# Side chains at the interface of an antibody and a DUF3240 protein

The surface covered by this binder lay mainly on two helices of a DUF3240 family protein from Thiomicrorhabdus, with a neighbouring loop and strand at its edge. The binder was an antibody Fv, numbered here sequentially along each chain. All structures and binding outcomes below were computed, and none was measured in an assay.

Target sequence, possibly a single domain: MSLPQACVLRLSFKSELYDEMTDALLGFPHRRLSFWGTGIQMHHEQLQAITEQVSGYQRQSVIEVKTDLQEAEVLYRHLYEAVSGFDTCLIPILQPEWLMQKDLQ

Starting design: VH: EVQLQQSGAELVRPGASVKLSCKASGYTSTIKLMHWVKQTPVHGLEWIGAIYLKSGYAVYNQKFKGKATLTADISSTTAYMELRSLTSEDSAVYFCISREAGKGIYYWGQGTTLTVSS VL: DIVMTQSPSSLAVSAGEKVTLSCKSSQSLVRDPFGRNRLAWYQQKPGLSPTLLIYWASNRHSGVPDRFTGSGSGTDFTLTITSVQAEDLAVYYCKQSFIPHTFGGGTKLEIK

Here is the predicted structure of the unmutated complex.
């Protein structure tokens, strides 16, 4: 089974880096990207700040970028050099025939 | 703390080119993107573009495409801006600015005055 | 491009008066899901580089006097100076920091 060309590049990072991430995405050399973001609470045991140690989570942000397999590698390399400290995964977009049919009745 | 040191004032003739520089010092390990800004009495402050110091990729304001070329030297943490085909419209003070990663604070260079005169 | 509109373009006041400067953006400047705005205020005294007063719309930069207050969110922002002093003679600029960065036209503050 081949992977679909369309995908979402998910970026998660400490919220203090939001400006750096959006700068890098807005500055992407090859085209204007479509992306969206949200805040999340990341729970784990190795929290550093007192407020995080009391609450049990770290403030993080997630940005997702609509892209394709070939572009995703180029985009990742750009982001890796532009932003310090983010996690990522690549989420394939499946569009089966029943979902792509505009006149499905 | 980061300091941005710009090259000195320039007096040049129309039609020539000039290359301005901006060197970062201090805690430069977090400086990844250097911006350039033009200031004139008529148009105020205008963003020219920015360059990623490591990759050398530059992003430009549409208005300055063809006028400005940004380059960088990561080993010295220095950004350059070349302005070509100079006219009196290019007479301005030019600033470089940069931000520490994870901070909302931008550092400004002292500015470089460019005078284009016959 | 996000258009930044400042008003008034200039004003003159007596020392000790309160002034309010307006900055409006053509699009929302909320930068993250937690509501921070990519809006800064700068002071430029004659012959000098701009210096930062306020970042993220309302955060006073270290060393900036308490009389300077930034407020607003989204598209409407205000810089307030509660007791203007002679040293506050300057042009004040707002800037949004989404690429491409854009500046307001500035407000010139004069002290009578």
């Amino acid at each position: 089974m081949s992977l679909p060309q369309a995908c979402v590049l998910r970026l998660s990072f400490k919220s203090e880096l939001y400006d750096e991430m959006t700068d890098a995405l807005l500055g992407f050399p090859h085209r204007r990207l479509s992306f969206w973001g949200t805040g999340i609470q990341m729970h784990h045991e190795q929290l550093q700040a007192i407020t995080e140690q009391v609450s049990g989570y770290q403030r993080q942000s997630v940005i997702e970028v609509k892209t394709d397999l070939q572009e995703a590698e180029v985009l990742y390399r750009h982001l890796y050099e532009a932003v310090s400290g983010f996690d990522t995964c690549l989420i394939p977009i499946l569009q089966p025939e029943w979902l792509m049919q505009k006149d499905l009745q | 703390e980061v300091q941005l040191q710009q090259s000195g004032a320039e007096l040049v003739r129309p039609g020539a080119s000039v290359k301005l520089s901006c060197k970062a010092s201090g805690y430069t390990s977090t400086i990844k993107l250097m911006h350039w800004v033009k200031q004139t009495p008529v148009h105020g402050l205008e963003w020219i573009g920015a360059i990623y110091l490591k990759s050398g990729y530059a992003v430009y304001n549409q208005k300055f495409k063809g006028k400005a070329t940004l380059t960088a030297d990561i080993s010295s943490t220095t950004a350059y801006m070349e302005l070509r085909s100079l006219t009196s419209e290019d007479s301005a003070v030019y600033f470089c600015i940069s931000r520490e990663a994870g901070k909302g604070i931008y550092y400004w260079g002292q500015g470089t005055t460019l005078t284009v005169s016959s | 491009d996000i258009v930044m509109t400042q008003s008034p373009s200039s004003l003159a006041v007596s020392a000790g008066e309160k002034v309010t400067l307006s900055c409006k953006s053509s699009q929302s400047l909320v930068r993250d899901p937690f509501g921070r705005n990519r809006l800064a205020w700068y002071q430029q005294k004659p012959g000098l580089s701009p210096t930062l007063l306020i970042y993220w719309a309302s955060n006073r930069h270290s060393g900036v006097p308490d009389r300077f207050t930034g407020s607003g969110s989204g598209t409407d922002f205000t810089l307030t100076i509660t007791s203007v002093q002679a040293e506050d003679l300057a042009v004040y600029y707002c800037k949004q920091s989404f690429i491409p960065h854009t500046f307001g036209g500035g407000t010139k503050l004069e002290i009578k």

The first target helix presented the acidic Asp19, Glu20 and Asp23, flanked by Tyr18, Ala24, Leu26 and Gly27. The second presented His78, Glu81 and Ala82. Each candidate was made from the best design so far and compared with it.

## 1. Heavy-chain position 52

Predicted binding improved after heavy-chain p.Tyr52Trp, in CDR-H2. The tyrosine had hydrogen-bonded to the backbone of target Asp23 and Ala24 and rested against His78 and Ala82. Tryptophan gave up those bonds but packed against all of these residues and Gly27. Its broader ring probably covered the surface between the helices better. The swap was carried forward.

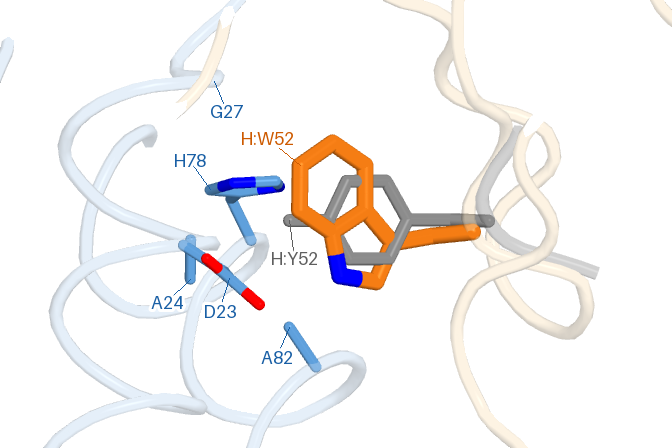
Heavy-chain p.Tyr52Trp beside target Asp23, Ala24, Gly27, His78 and Ala82, with the old side chain gray, the new one orange and the target's residues blue. Throughout, dashed lines are the polar contacts of just the one model drawn; the description keeps to bonds found in a majority of the models.

## 2. Heavy-chain positions 52 and 102

Computationally, the candidate carrying heavy-chain p.Trp52Arg and p.Gly102His bound far less favorably than the best design so far. The tryptophan had spanned both helices, and the backbone of Gly102, in CDR-H3, had hydrogen-bonded to target Glu20. No reliable pose emerged. Losing the ring or enlarging the glycine could each have been responsible.

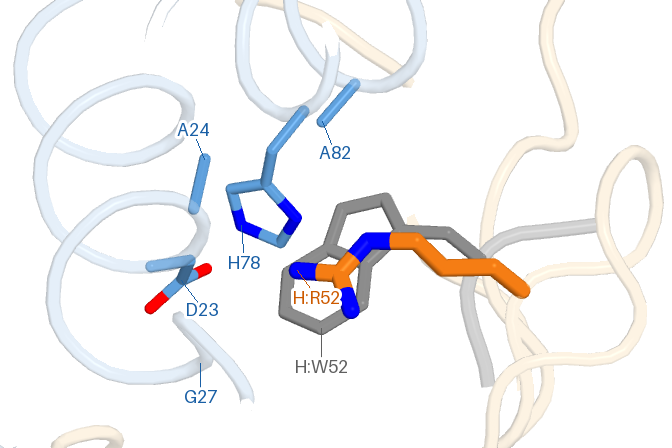
Heavy-chain p.Trp52Arg with target Asp23, Ala24, Gly27, His78 and Ala82.

## 3. Heavy-chain position 55 and light-chain position 32

Introducing heavy-chain p.Ser55Gly and light-chain p.Asp32Asn increased predicted affinity. Position 55, in CDR-H2, only grazed target Glu81 before and after. In CDR-L1, asparagine kept the aspartate's packing on target Tyr18 while removing a negative charge near Asp19.

Nearby, light-chain Arg36 traded a hydrogen bond to the target Ser15 backbone for a salt bridge with Asp19, and light-chain Phe34 moved from target Gly39 to Tyr18. At target Thr22, light-chain Phe98 gained packing and light-chain Arg38 lost a hydrogen bond. Relief of charge repulsion was a plausible explanation, although neither swap was tried alone. Both were kept.

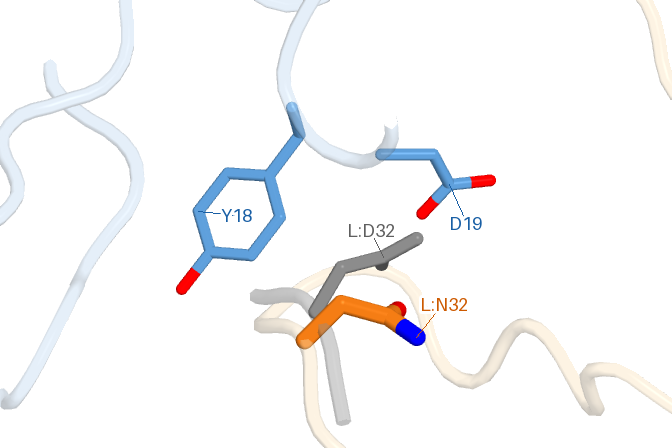
Light-chain p.Asp32Asn with target Tyr18 and Asp19.

## 4. Heavy-chain position 102

Heavy-chain p.Gly102Arg was expected to lower affinity sharply. Glycine had reached target Glu20 through its backbone, whereas the arginine candidate could not be placed with confidence. A positive charge might have seemed suited to this acidic surface, but the site probably needed glycine's small size or its backbone freedom.

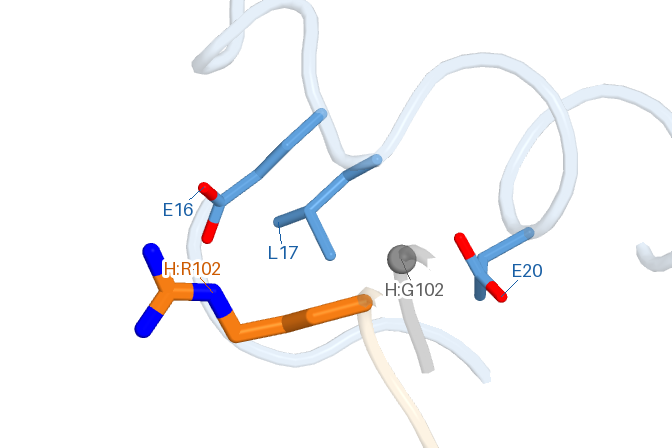
Heavy-chain p.Gly102Arg laid onto the earlier design's pose, with target Glu16, Leu17 and Glu20.

## 5. Heavy-chain positions 101 and 102

For predicted binding, heavy-chain p.Ala101Ile with p.Gly102Leu was strongly detrimental. The alanine had packed against target Glu20 beside the glycine's backbone bond, and with both replaced the pose became uncertain. Bulky hydrophobic groups may have crowded this close approach to a charged residue, though their separate effects were unknown.

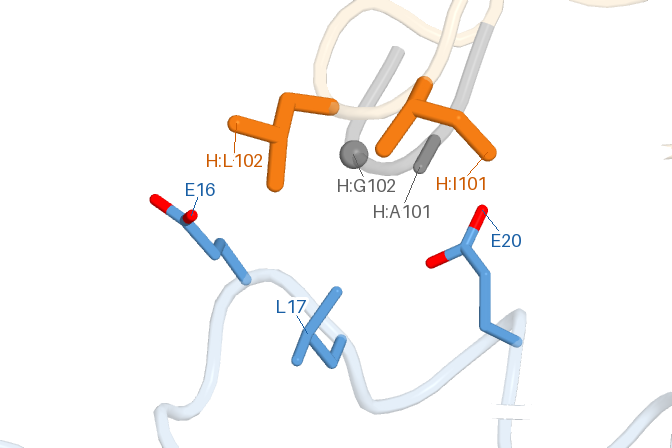
Heavy-chain p.Ala101Ile and p.Gly102Leu laid onto the earlier design's pose, with target Glu16, Leu17 and Glu20.

## 6. Light-chain positions 33 and 97

The model indicated that light-chain p.Pro33Val and p.Ser97Arg greatly weakened the interface. The proline, in CDR-L1, had nestled against target Tyr18, Thr38 and Gly39, while the serine, in CDR-L3, had only brushed Asp23. No dependable complex was obtained. Valine may have changed the loop's shape, or arginine may have lacked room.

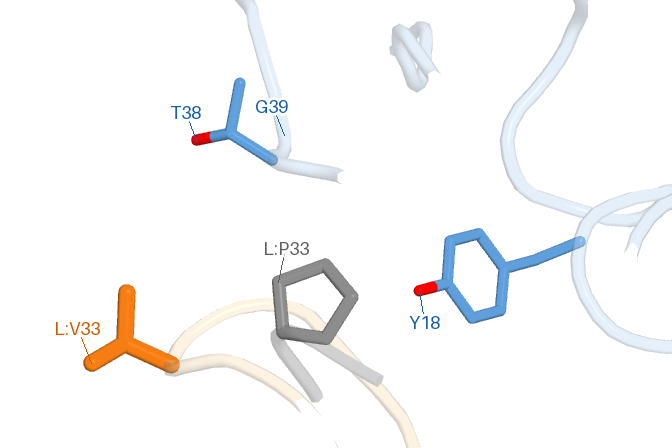
Light-chain p.Pro33Val with target Tyr18, Thr38 and Gly39.

## 7. Light-chain positions 32 and 99

Predicted binding fell steeply after light-chain p.Asn32Thr and p.Ile99Ser. The asparagine had lain against target Tyr18, and the isoleucine, in CDR-L3, against Asp23 and Leu26. The candidate had no trustworthy pose. A small polar serine would replace hydrophobic packing poorly, but the threonine could also have contributed.

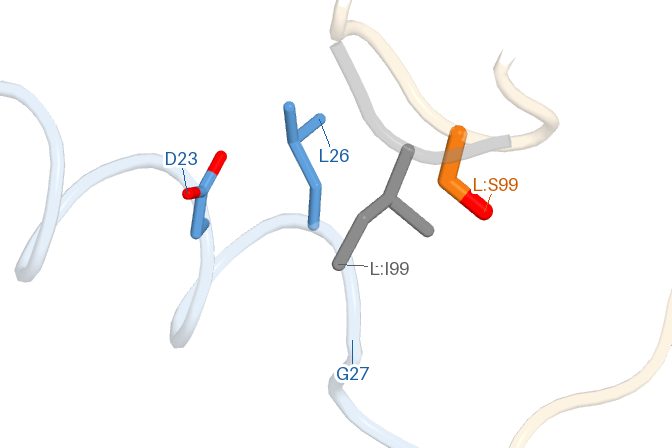
Light-chain p.Ile99Ser with target Asp23, Leu26 and Gly27.

## 8. Heavy-chain positions 32 and 59

Computationally, the candidate with heavy-chain p.Lys32Glu and p.Val59Gly bound less favorably than the best design so far. In CDR-H1, glutamate preserved the lysine's hydrogen bond to target Ser84. In CDR-H2, glycine lost the valine's packing on target Gly27, while light-chain Phe34 replaced light-chain Pro33 against target Gly39. Either the lost packing or the added negative charge near an acidic surface might have explained the decline.

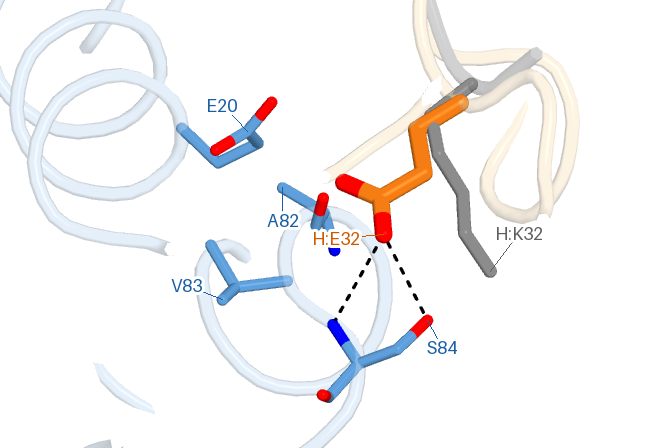
Heavy-chain p.Lys32Glu with target Glu20, Ala82, Val83 and Ser84.

## 9. Heavy-chain position 99

Introducing heavy-chain p.Arg99Val greatly decreased predicted affinity. This CDR-H3 arginine had formed salt bridges with target Glu20 and Asp23, and without it no convincing pose was found. Valine had neither the reach nor the charge for those pairings, suggesting that they anchored the loop.

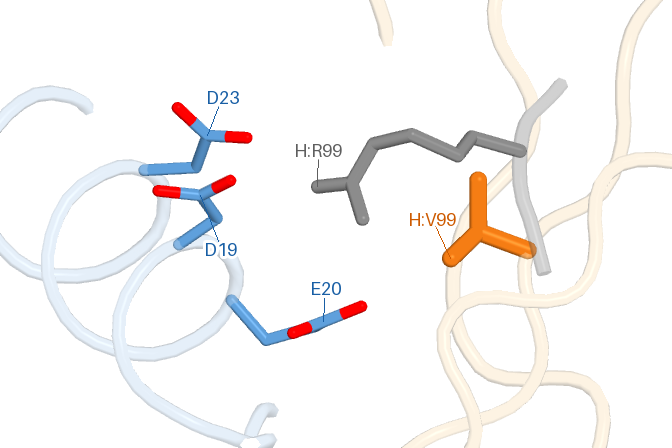
Heavy-chain p.Arg99Val with target Asp19, Glu20 and Asp23.

## 10. Light-chain position 33

Light-chain p.Pro33Ala was expected to lower affinity. Proline had packed on target Tyr18, Thr38 and Gly39, but alanine made no lasting contact. This single swap suggested that the ring itself mattered, as a packing surface, a restraint on the loop, or both.

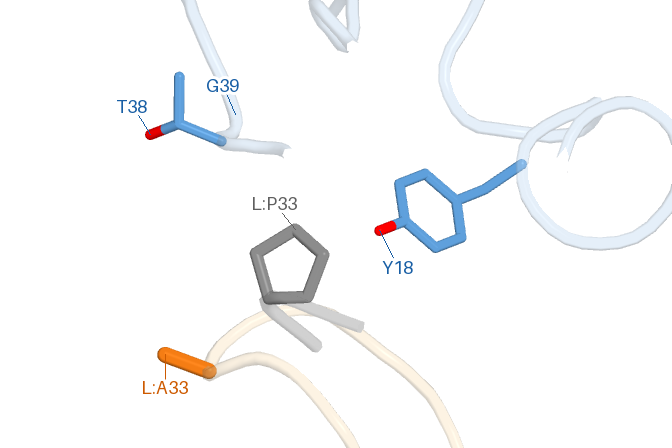
Light-chain p.Pro33Ala with target Tyr18, Thr38 and Gly39.

## 11. Heavy-chain position 32 and light-chain position 33

For modelled binding, heavy-chain p.Lys32Ala with light-chain p.Pro33Gly was highly detrimental. Alanine lost the lysine's hydrogen bond to target Ser84 and only skimmed Ala82. Glycine retained none of the proline's packing, and neighbouring light-chain Phe34 came away from target Ser15. Contacts thus thinned on both chains, and neither swap could be singled out.

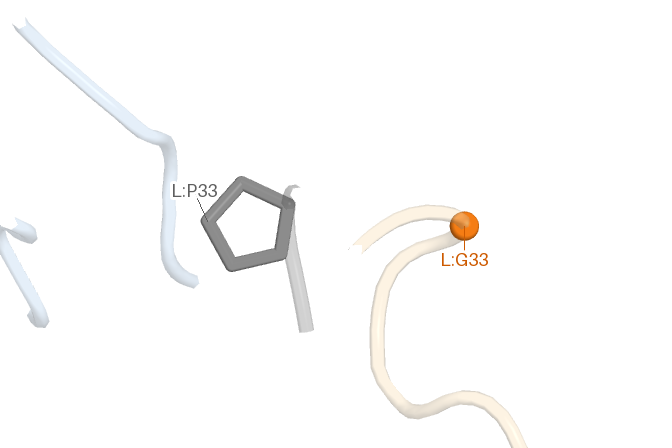
Light-chain p.Pro33Gly, with the old binder laid onto the new pose and no target residue close enough to be drawn.

## 12. Heavy-chain position 52

According to the model, heavy-chain p.Trp52Tyr severely weakened the interface. Tryptophan's packing across both helices gave way to an unresolved pose. This again favored the larger ring, yet the starting design had bound in the model with tyrosine here. The swaps from candidate 3 may have altered what the position tolerated, but the contacts did not explain the size of the drop.

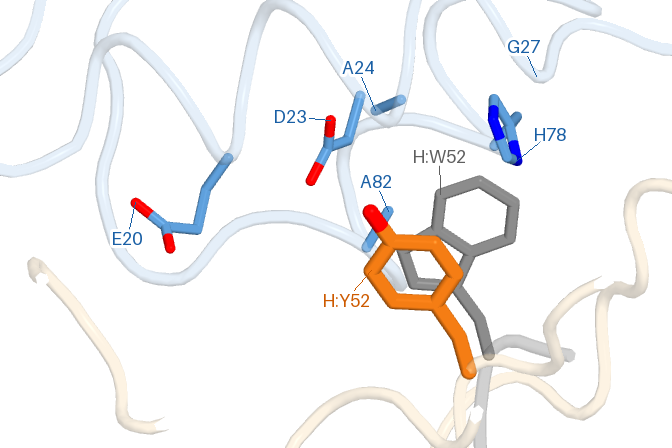
Heavy-chain p.Trp52Tyr laid onto the earlier design's pose, with target Glu20, Asp23, Ala24, Gly27, His78 and Ala82.

## 13. Heavy-chain positions 32 and 57

Predicted binding improved after heavy-chain p.Lys32Asn and p.Tyr57Arg. Asparagine exchanged the lysine's bond to target Ser84 for hydrogen bonds to the backbone of Glu81 and Ala82. In CDR-H2, arginine maintained the tyrosine's packing on target His78 and added a salt bridge to Glu81. Both made polar contacts that seemed suited to the second helix, so the credit could not be divided. Both were carried forward.

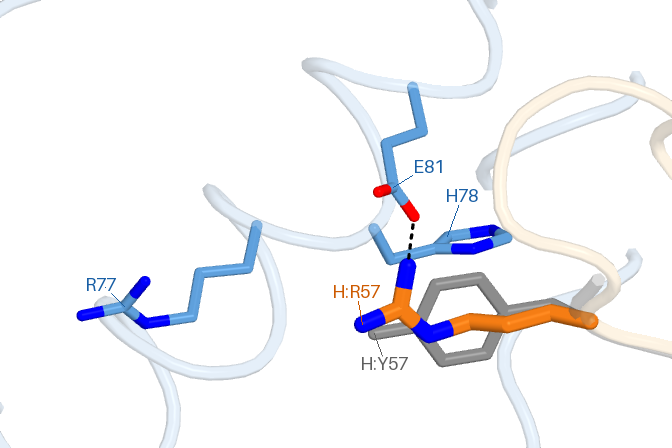
Heavy-chain p.Tyr57Arg with target Arg77, His78 and Glu81.

## 14. Heavy-chain position 29 and light-chain position 101

Computationally, the candidate carrying heavy-chain p.Ser29Phe and light-chain p.His101Leu bound comparably to the best design so far. Neither position, in CDR-H1 and CDR-L3 respectively, touched the target consistently before or after. The added hydrophobic surface apparently found no partner, and the swaps were not kept.

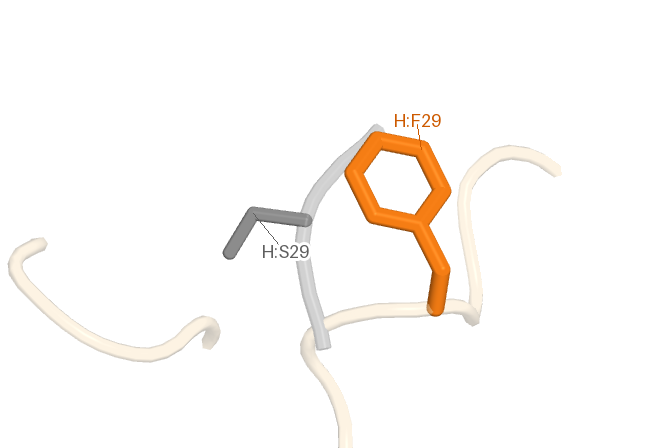
Heavy-chain p.Ser29Phe, with the old binder laid onto the new pose and no target residue near enough to be drawn.

## 15. Heavy-chain position 102 and light-chain position 97

Introducing heavy-chain p.Gly102Ser and light-chain p.Ser97Gly markedly decreased predicted affinity. Light-chain position 97 remained in only glancing contact with target Asp23. The new heavy-chain serine packed on target Glu16 and hydrogen-bonded to its backbone, replacing glycine's bond to Glu20.

Target Glu20 also lost its contacts with heavy-chain Arg99 and Ala101, and heavy-chain Asn32 lost its bond to target Glu81. Even a small side chain may therefore have displaced CDR-H3, although the light-chain swap could not be excluded.

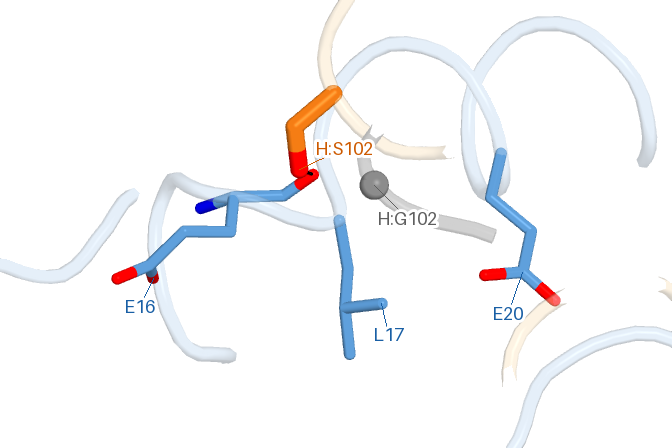
Heavy-chain p.Gly102Ser with target Glu16, Leu17 and Glu20.

## 16. Heavy-chain positions 59 and 101

Heavy-chain p.Val59Ala with p.Ala101Gly was expected to lower affinity substantially. Alanine at 59 still packed on target Gly27, but glycine at 101 scarcely reached Glu20. Heavy-chain Arg57 gained a hydrogen bond to the target His78 backbone, and light-chain Phe34 gained packing on target Gly39. Trimming both side chains may have loosened the fit, though these modest contact changes did not fully account for so large a loss.

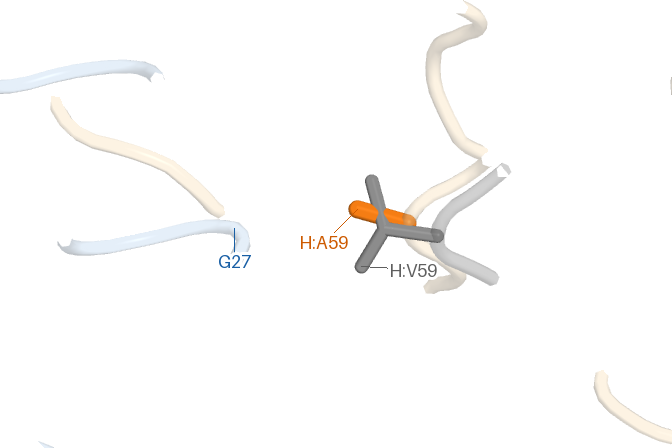
Heavy-chain p.Val59Ala with target Gly27.

## The resulting design

Candidate 13 was the best overall, with a confidently modelled interface and far better predicted binding than the start. It carried heavy-chain p.Lys32Asn, p.Tyr52Trp, p.Ser55Gly and p.Tyr57Arg, together with light-chain p.Asp32Asn.

Final design: VH: EVQLQQSGAELVRPGASVKLSCKASGYTSTINLMHWVKQTPVHGLEWIGAIWLKGGRAVYNQKFKGKATLTADISSTTAYMELRSLTSEDSAVYFCISREAGKGIYYWGQGTTLTVSS VL: DIVMTQSPSSLAVSAGEKVTLSCKSSQSLVRNPFGRNRLAWYQQKPGLSPTLLIYWASNRHSGVPDRFTGSGSGTDFTLTITSVQAEDLAVYYCKQSFIPHTFGGGTKLEIK

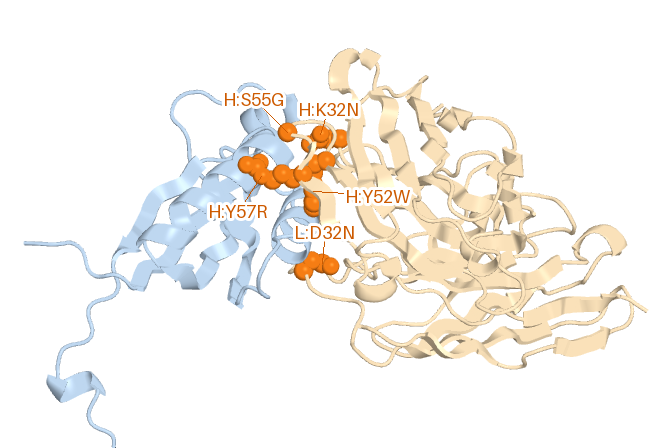
The whole final complex, with the target pale blue, the binder pale orange and the side chains that differ from the start shown as orange spheres.

## What this target wants from a binder

The predictions favored positive charge facing the acidic first helix. Heavy-chain Arg99 paired with target Glu20 and Asp23, while light-chain Arg36 and Arg38, never swapped, paired with Asp19. Close against target Glu20, they favored glycine at heavy-chain 102 and, less certainly, alanine at 101.

For packing, they favored tryptophan at heavy-chain 52, between the helices, and proline at light-chain 33, against target Tyr18 and Thr38. Paired swaps gave more tentative support to heavy-chain Val59 and light-chain Ile99 near target Leu26 and Gly27, and to neutral asparagine at light-chain 32. Around target Glu81, heavy-chain Asn32 and Arg57 were favored together, supplying hydrogen bonds and a complementary charge.

The predictions argued against adding a side chain at heavy-chain 102, losing the charge at heavy-chain 99, or giving up the tryptophan or proline rings. More tentatively, they discouraged acidic binder residues near the target's acidic patch and the trimming of side chains that already packed against it.